Scientist: A histidine sits amid the strands of this site, with isoleucine and valine nearby. The target is the WGR domain-containing protein from Chromatiaceae, possibly just one domain of it, and the binder is an antibody Fv.

Target: MYSWIQTEKSLYYQAHLIKDLFGDWTLVSSWGSIDARRGRVRTTGVSSYEAGLERIKAIDRRRRQHGYQCVQGLSTSPTGEKRR

Starting design: VH: DVQLQESGPSLVKPSQTLSLTCSVTGDSVSSNAWSWIRKFPGNRLEYMGYVSFNGYTYYNPSLKSRISITRDTSKNQYYLDLNSVTTEDTATYYCANGDLDYWGQGTLVTVSA VL: DIVLTQSPATLSVTPGNSVSLSCRASQSVVLLLHWYQQKSHESPRLLIKYASNRESGIPSRFRGRGRGTRFRLSINSVETEDFGMYFCQQTLVIRWTFGGGTKLEIK

Predicted starting complex, target first:
């Protein structure tokens, strides 16, 4: 799971890269206000795990441009892709 | 191997603060997100919140004015403080990582006069 | 909040038989539903992530399926070590929730 927080505006963004029963890769994103009971959701098919990771890196760049910080899934270390 | 262990008092009086420690081995508290979950009598589970690798917190809105999750990276520990407890806070408390694939053994905390 | 309703509340089975446990969500969670086992005096153990993905070390007799609002956990040829509580959990939005659980017990 990957997670970003925009503390100034109290917003969140989450992304999950999932392999389904058919072997297809899906990127599920959700976002909204941290204090809200509801959020928005988007589901996107991706061609491979590696394509999914590239999409997540693009999300990270765009979220950082909008004042978000990554809080889970991507490390602050230069080699932070290694996890767990 | 990541291992988590809860510690703290097993009995807390109403209106006091419930304070628990989670000790982490096999991973750094500063490189992950860390959660608290509780299980009430009757088997109801509640996700309480987390502290991220860079110190941001999320708290379940049902607890937002009473809960604090903090960490000490030098001791490789993180903490739960739950203020103004009542008998309804009696539960088994678990620490876990952010993805909930590693859990501590759990500690029963009873809130009783 | 997204409410997860598990049924049945209790399921009695003779070892060797197969069972199916149900989890229904009050709104679509897409594939963001996970299954946990909790045996007596143990912590929860993650079995299935993202509806169908078994965690490492989980026996193949455990199978998850579903998408959207309806999910099932199947256990083929139940073994004596399988008895205990089973919980579903959703992670679609930041307010994560658990189901009320199904107790699997010996008949």
């Amino acid at each position: 799971m990957y997670s970003w927080i925009q503390t100034e505006k109290s917003l969140y963004y989450q992304a999950h890269l999932i392999k389904d029963l058919f072997g297809d890769w899906t990127l599920v994103s959700s976002w909204g206000s941290i204090d809200a009971r509801r959020g928005r959701v988007r589901t996107t098919g991706v061609s491979s795990y590696e394509a999914g990771l590239e999409r997540i890196k693009a999300i990270d760049r765009r979220r950082r441009q909008h004042g978000y910080q990554c809080v889970q899934g991507l490390s602050t270390s230069p080699t932070g892709e290694k996890r767990r | 191997d990541v291992q988590l262990q809860e510690s703290g008092p097993s009995l807390v009086k109403p209106s006091q603060t419930l304070s628990l420690t989670c000790s982490v081995t096999g991973d750094s508290v500063s490189s992950n997100a860390w959660s608290w979950i509780r299980k009430f009598p009757g088997n109801r589970l509640e996700y309480m919140g987390y502290v991220s690798f860079n110190g941001y917190t999320y708290y379940n809105p049902s607890l937002k004015s009473r809960i604090s999750i903090t960490r000490d990276t030098s001791k490789n520990q993180y903490y739960l403080d739950l203020n103004s407890v009542t008998t309804e806070d009696t539960a088994t408390y678990y620490c876990a990582n952010g993805d909930l694939d590693y859990w501590g053994q759990g500690t029963l905390v009873t809130v009783s006069a | 909040d997204i409410v997860l309703t598990q049924s049945p509340a209790t399921l009695s089975v003779t070892p060797g038989n197969s069972v199916s446990l149900s989890c229904r969500a009050s709104q679509s969670v897409v594939l963001l539903l996970h299954w946990y086992q909790q045996k007596s005096h143990e912590s929860p153990r993650l079995l299935i992530k993202y509806a169908s993905n078994r965690e490492s070390g989980i026996p193949s007799r455990f199978r998850g399926r579903g998408r959207g609002t309806r999910f099932r956990l199947s256990i083929n040829s139940v073994e004596t070590e399988d008895f205990g509580m089973y919980f579903c959990q959703q992670t679609l939005v930041i307010r994560w929730t658990f189901g009320g659980g199904t107790k699997l017990e010996i008949k």

Colleague: Every structure here is computed, and effects on binding are read from those models, not measured. Numbering is sequential along each chain; residues without VH or VL belong to the target. The histidine, His16, starts out hydrogen-bonded to VL Tyr50, while CDR-H2 lies against Val71.

Scientist: What comes of tryptophan in place of VH Tyr56, with alanine in place of VH Gly98?

Colleague: Predicted binding is about unchanged, so the start remains the incumbent. The tryptophan keeps Val71 and exchanges Thr7 and the Gln69 hydrogen bond for Ile5 and Ile34, apparently an even trade. The alanine, like the glycine, only grazes Gln72.

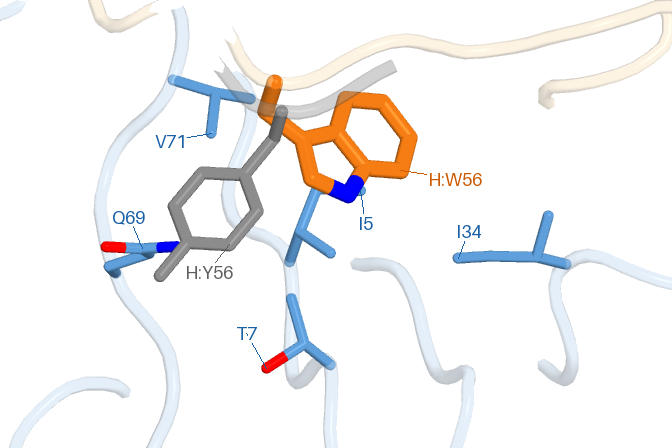
Tryptophan in place of VH Tyr56, with the old side chain gray, the new one orange, and target Ile5, Thr7, Ile34, Gln69 and Val71 blue. Each close-up shows one of several predicted models, with close polar atoms joined by dashes; some don't hold up in repeat predictions, and the text doesn't count them.

Scientist: And phenylalanine in place of VL Leu31, with serine in place of VL Leu92?

Colleague: That is predicted to weaken binding sharply. The phenylalanine adds Thr26 and Val28 to its Ile18 contact, but neighboring VL Leu32 loses Ile18. The serine keeps the backbone hydrogen bond to Ser30 while giving up Val41. Either disturbance could be responsible.

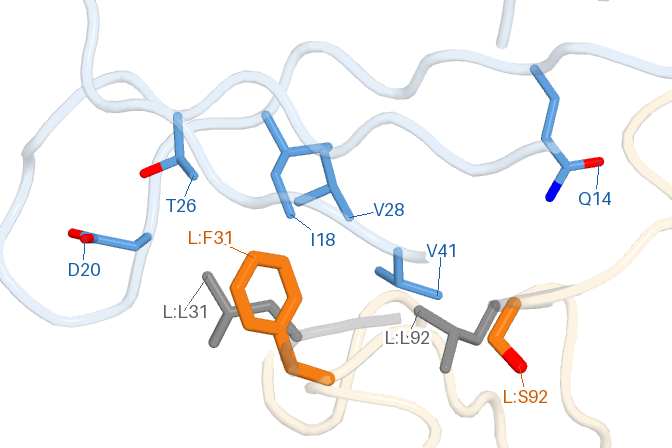
VL Phe31 and VL Ser92 with target Ile18, Thr26, Val28 and Val41.

Scientist: What about valine in place of VL Leu31 and serine in place of VL Ile94?

Colleague: Predicted binding holds steady. The shorter side chains scarcely reach their old partners, Ile18 for the valine, Tyr12 and Ile34 for the serine. The contacts don't explain why this costs so little.

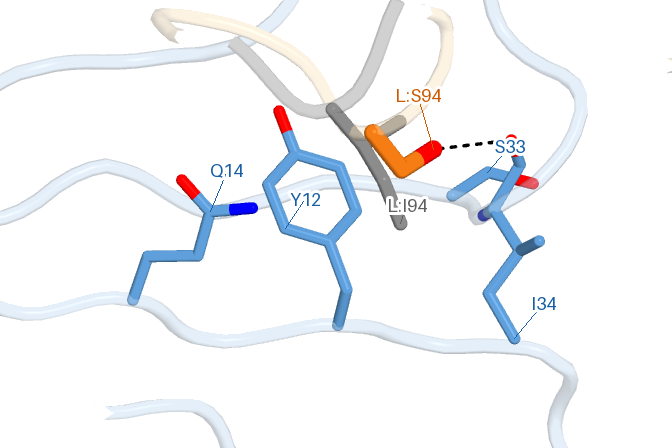
Serine in place of VL Ile94, near target Tyr12 and Ile34.

Scientist: Suppose we put arginine in place of VL Tyr50 and proline in place of VL Leu92?

Colleague: This step is predicted to diminish binding greatly, and no reliable pose emerges. The tyrosine's ring lies against His16 and Ile18, and the leucine's backbone bonds to Ser30. Arginine lacks the ring and proline constrains the backbone, so both are plausible causes.

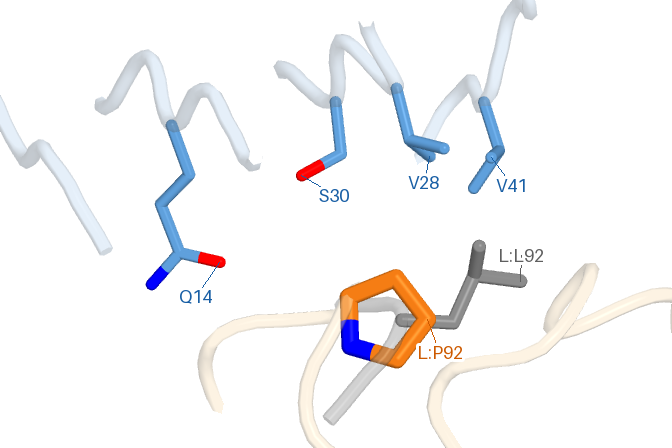
Proline in place of VL Leu92, with target Val28, Ser30 and Val41.

Scientist: How does serine in place of VH Phe53 fare, with tryptophan in place of VH Asn54?

Colleague: The pair is predicted to strengthen binding and becomes the incumbent. The serine retains only Thr76, relinquishing Cys70 and Val71. The tryptophan preserves the hydrogen bond to the Cys70 backbone and covers Thr7, Gln69 and Val71, while VH Tyr56 leaves Gln69 and Val71. Moving the aromatic bulk along CDR-H2 seems to fit these strands better.

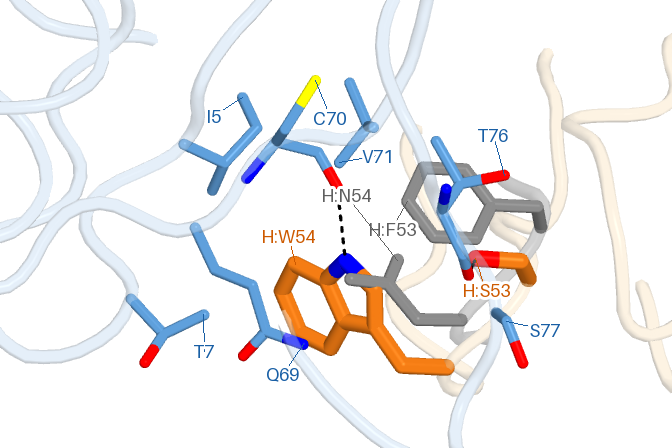
VH Ser53 and VH Trp54 with target Thr7, Gln69, Cys70, Val71 and Thr76.

Scientist: From there, lysine in place of VH Ser30 and phenylalanine in place of VH Tyr56?

Colleague: No real change in binding is predicted. The lysine finds no lasting partner. The phenylalanine keeps Ile5 and Thr7 and adds Ile34, suggesting that the tyrosine's hydroxyl is dispensable.

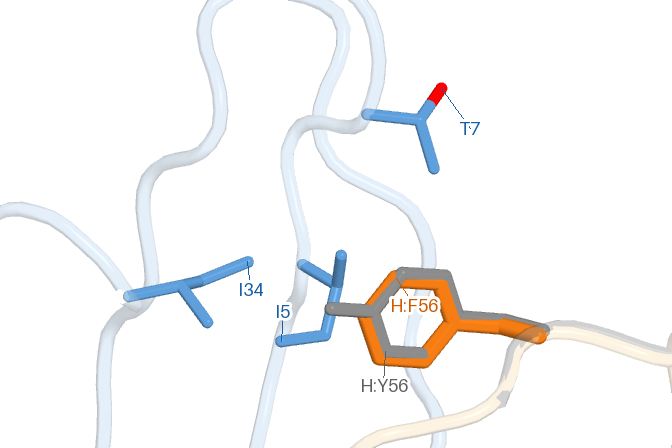
Phenylalanine in place of VH Tyr56, beside target Ile5, Thr7 and Ile34.

Scientist: What of asparagine in place of VH Ser30 and arginine in place of VH Ser53?

Colleague: They are predicted to weaken binding substantially. The asparagine makes no stable contact, and the arginine trades Thr76 for glancing contact with Val71, Leu74 and Ser75. VH Trp54 loses Thr7 and Gln69, perhaps displaced by its longer neighbor.

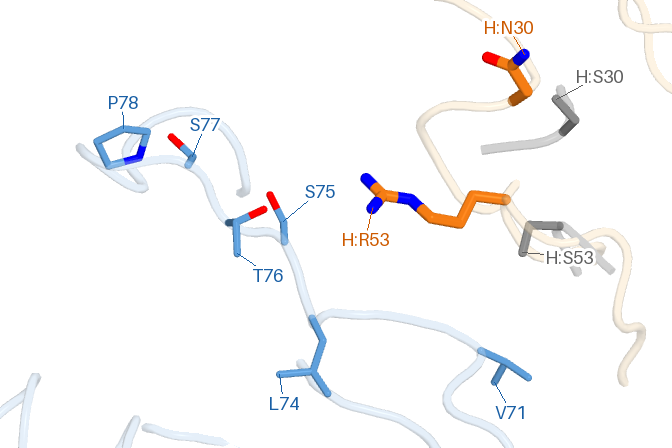
VH Arg53 and VH Asn30 with target Val71, Leu74, Ser75 and Thr76.

Scientist: And tyrosine in place of VH Ser53, with serine in place of VH Trp54?

Colleague: Binding is predicted to diminish steeply. The tyrosine rests on Val71, Leu74 and Ser75 and bonds to the Leu74 backbone, but the serine merely brushes Gln69. The new ring probably cannot make up for the tryptophan's packing and Cys70 bond.

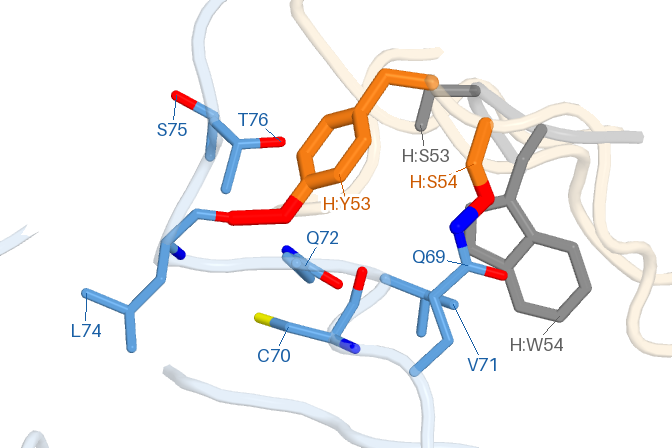
VH Tyr53 and VH Ser54 with target Gln69, Cys70, Val71 and Leu74.

Scientist: Take asparagine in place of VH Tyr56 and arginine in place of VL Ser52.

Colleague: That combination is predicted to weaken binding markedly. The arginine still meets Leu21, but the asparagine leaves Ile5 and Thr7 for Val71, and VH Trp54 also loses Thr7. I suspect the missing ring, though the arginine may contribute.

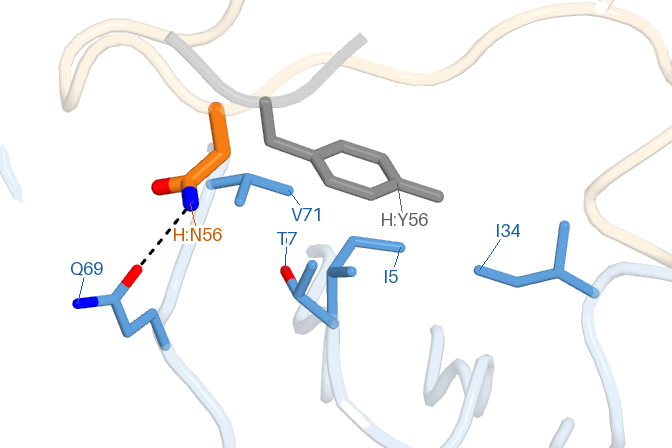
Asparagine in place of VH Tyr56, with target Ile5, Thr7 and Val71.

Scientist: What happens with aspartate in place of VL Gln27 and phenylalanine in place of VL Ser52?

Colleague: Predicted binding stays level. The aspartate remains at the fringe of Arg38, forming no salt bridge. The phenylalanine adds Asp20 to the Leu21 contact, so this edge appears to accept bulk without rewarding it.

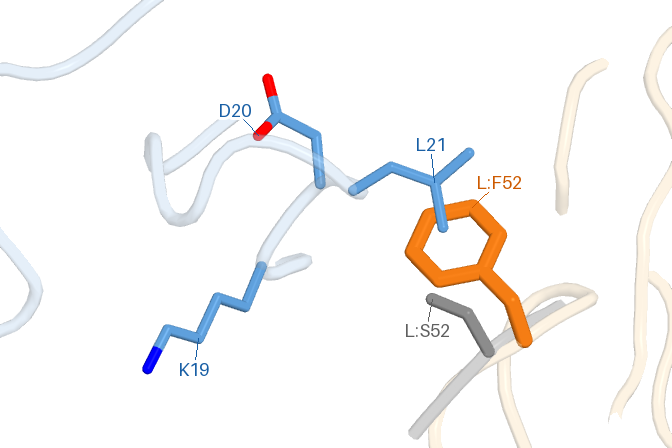
Phenylalanine in place of VL Ser52, near target Asp20 and Leu21.

Scientist: And serine in place of VH Tyr50, with threonine in place of VL Val30?

Colleague: This is predicted to diminish binding considerably. The serine loses the tyrosine's contact with Val71, while the threonine, like the valine, just skims Val28 and Val41. The pose shifts, and VH Trp54 loses Thr7, Gln69 and its Cys70 bond. The tyrosine may help seat CDR-H2.

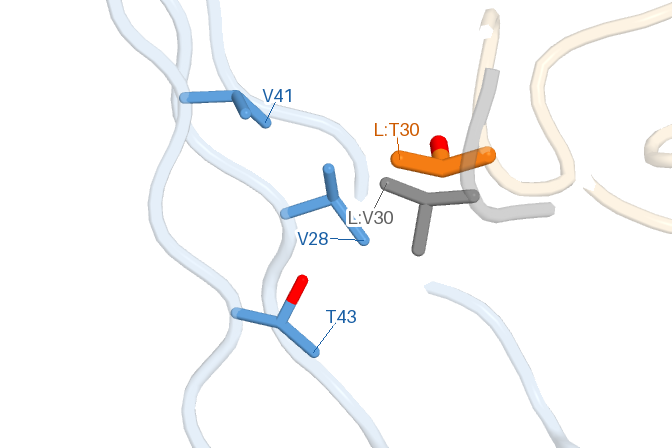
Threonine in place of VL Val30, with target Val28, Val41 and Thr43.

Scientist: How about tyrosine in place of VH Asp99 and methionine in place of VL Ile94?

Colleague: Together they are predicted to boost binding, giving a new incumbent. In CDR-H3, the aspartate's hydrogen bond to Gln72 gives way to packing against that residue and a bond to the Gly73 backbone. In CDR-L3, methionine keeps Tyr12 and Ile34 and reaches Ile5, its flexible, nonpolar chain plausibly suiting that hydrophobic patch. Neither replacement can be credited alone.

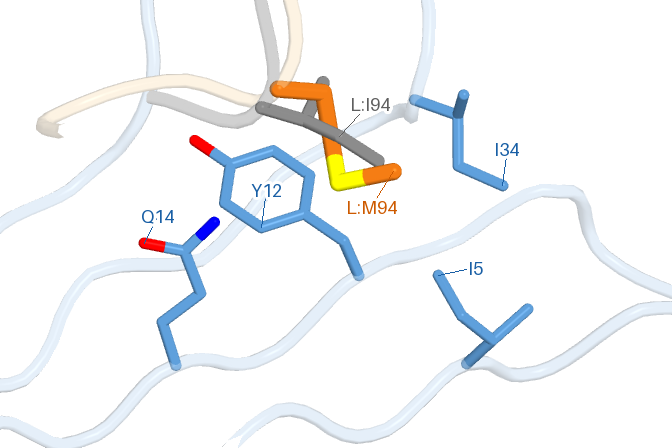
Methionine in place of VL Ile94, among target Ile5, Tyr12 and Ile34.

Scientist: What about glutamate in place of VH Tyr56 and tyrosine in place of VL Met94?

Colleague: The step is predicted to weaken binding severely. The glutamate keeps Ile5 and hydrogen-bonds to Thr7, but brings charge to a largely nonpolar surface, which may be costly. The tyrosine adds Gln14 to the methionine's partners. Elsewhere, VH Lys64 loses its salt bridge with Asp35, and VH Tyr99 its Gly73 bond.

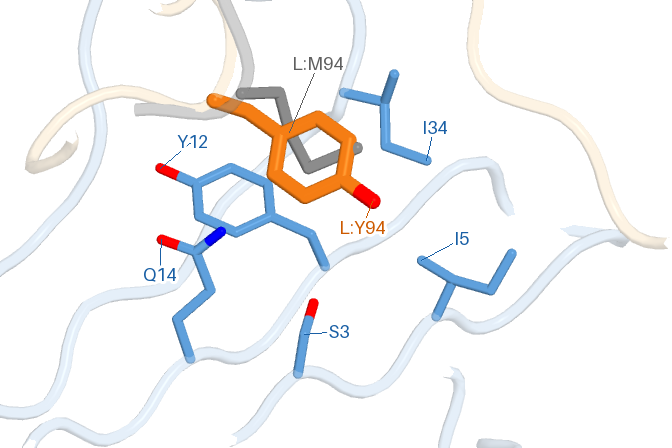
Tyrosine in place of VL Met94, with target Ile5, Tyr12, Gln14 and Ile34.

Scientist: And isoleucine in place of VL Ser52, with tyrosine in place of VL Leu92?

Colleague: These are predicted to diminish binding. The isoleucine touches Asp20 as well as Leu21. The tyrosine exchanges the Ser30 backbone bond for one to Gly39 and lies against Val41. VL Arg95 moves near Arg37, so charge repulsion may play a part.

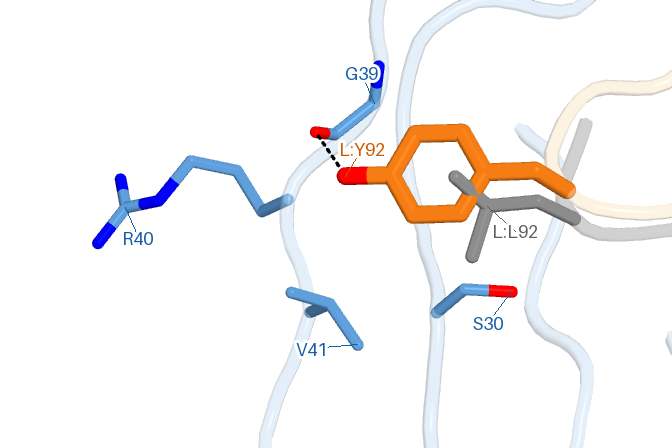
Tyrosine in place of VL Leu92, near target Ser30, Gly39 and Val41.

Scientist: Then phenylalanine in place of both VH Ser31 and VL Leu92?

Colleague: Predicted binding is much the same. VL Phe92 also forfeits the Ser30 bond, resting on Gly39 and Val41. VH Phe31 covers Thr76, Ser77 and Arg83, where the serine hardly reaches Thr76. Gains and losses may cancel.

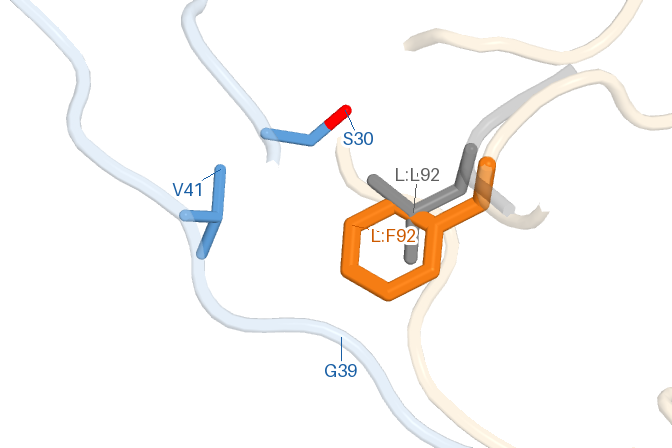
Phenylalanine in place of VL Leu92, with target Ser30, Gly39 and Val41.

Scientist: What follows from asparagine in place of VH Tyr99 and serine in place of VL Val93?

Colleague: The prediction leaves binding essentially unaltered. The asparagine drops the Gly73 bond and only grazes Met1 and Gln72, while the serine is as peripheral as the valine. The tyrosine's contacts therefore look nonessential.

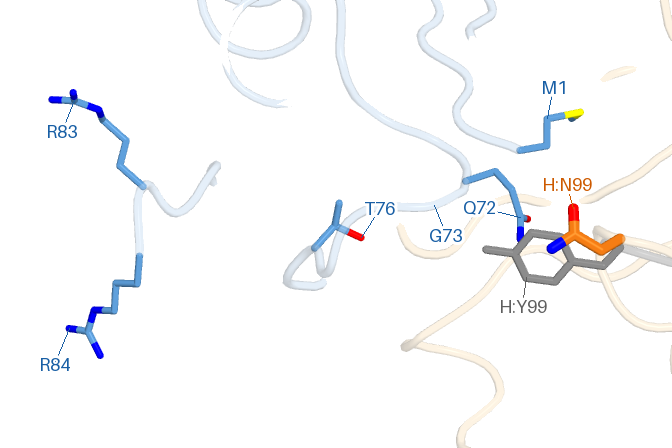
Asparagine in place of VH Tyr99, near target Met1, Gln72 and Gly73.

Scientist: And asparagine in place of VH Tyr56, with leucine in place of VH Tyr99?

Colleague: That is predicted to weaken binding greatly. The leucine lies against Met1 and Gln72, without the Gly73 bond. The asparagine swaps packing on Ile5 and Thr7 for hydrogen bonds to Thr7 and Gln69, and VH Trp54 loses Val71. Since VH position 99 tolerates losing its ring, the loss at VH position 56 is the likelier cause.

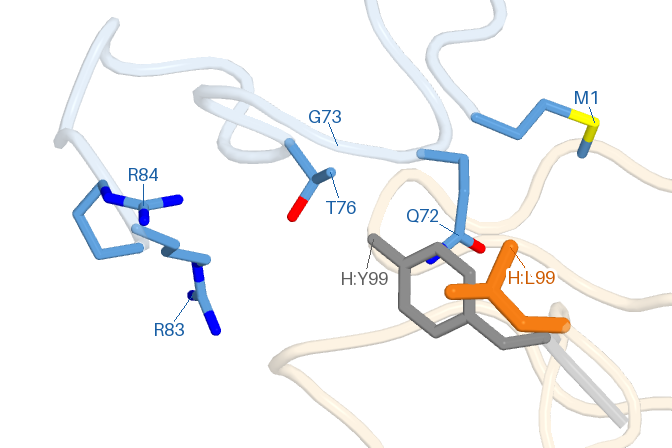
Leucine in place of VH Tyr99, with target Met1, Gln72 and Gly73.

Scientist: Which design comes out best overall?

Colleague: The incumbent carrying VH Ser53, VH Trp54, VH Tyr99 and VL Met94. It is predicted to strengthen binding greatly over the start, with a confidently modelled interface.

Final design: VH: DVQLQESGPSLVKPSQTLSLTCSVTGDSVSSNAWSWIRKFPGNRLEYMGYVSSWGYTYYNPSLKSRISITRDTSKNQYYLDLNSVTTEDTATYYCANGYLDYWGQGTLVTVSA VL: DIVLTQSPATLSVTPGNSVSLSCRASQSVVLLLHWYQQKSHESPRLLIKYASNRESGIPSRFRGRGRGTRFRLSINSVETEDFGMYFCQQTLVMRWTFGGGTKLEIK

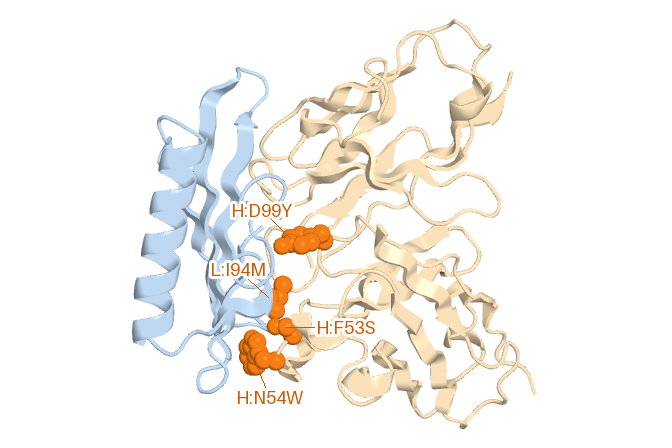
The final complex, with the target pale blue, the binder pale orange and the side chains that differ from the start as orange spheres.

Scientist: So what does this target want from a binder?

Colleague: The predictions favor aromatic cover over Ile5, Thr7, Gln69 and Val71: tryptophan at VH 54, beside a small residue at VH 53, and a ring at VH 56. They favor methionine at VL 94 against Ile5, Tyr12 and Ile34, paired with tyrosine at VH 99, though both positions show some tolerance. They also support keeping VH Tyr50, VL Tyr50 against His16, and VL Leu92 beside Ser30.

With the caveat that every replacement comes paired, they argue against asparagine or glutamate at VH 56, shrinking VH Trp54, arginine at VH 53, and serine, proline or tyrosine at VL 92. Extra contacts or hydrogen bonds alone are no guarantee of stronger predicted binding.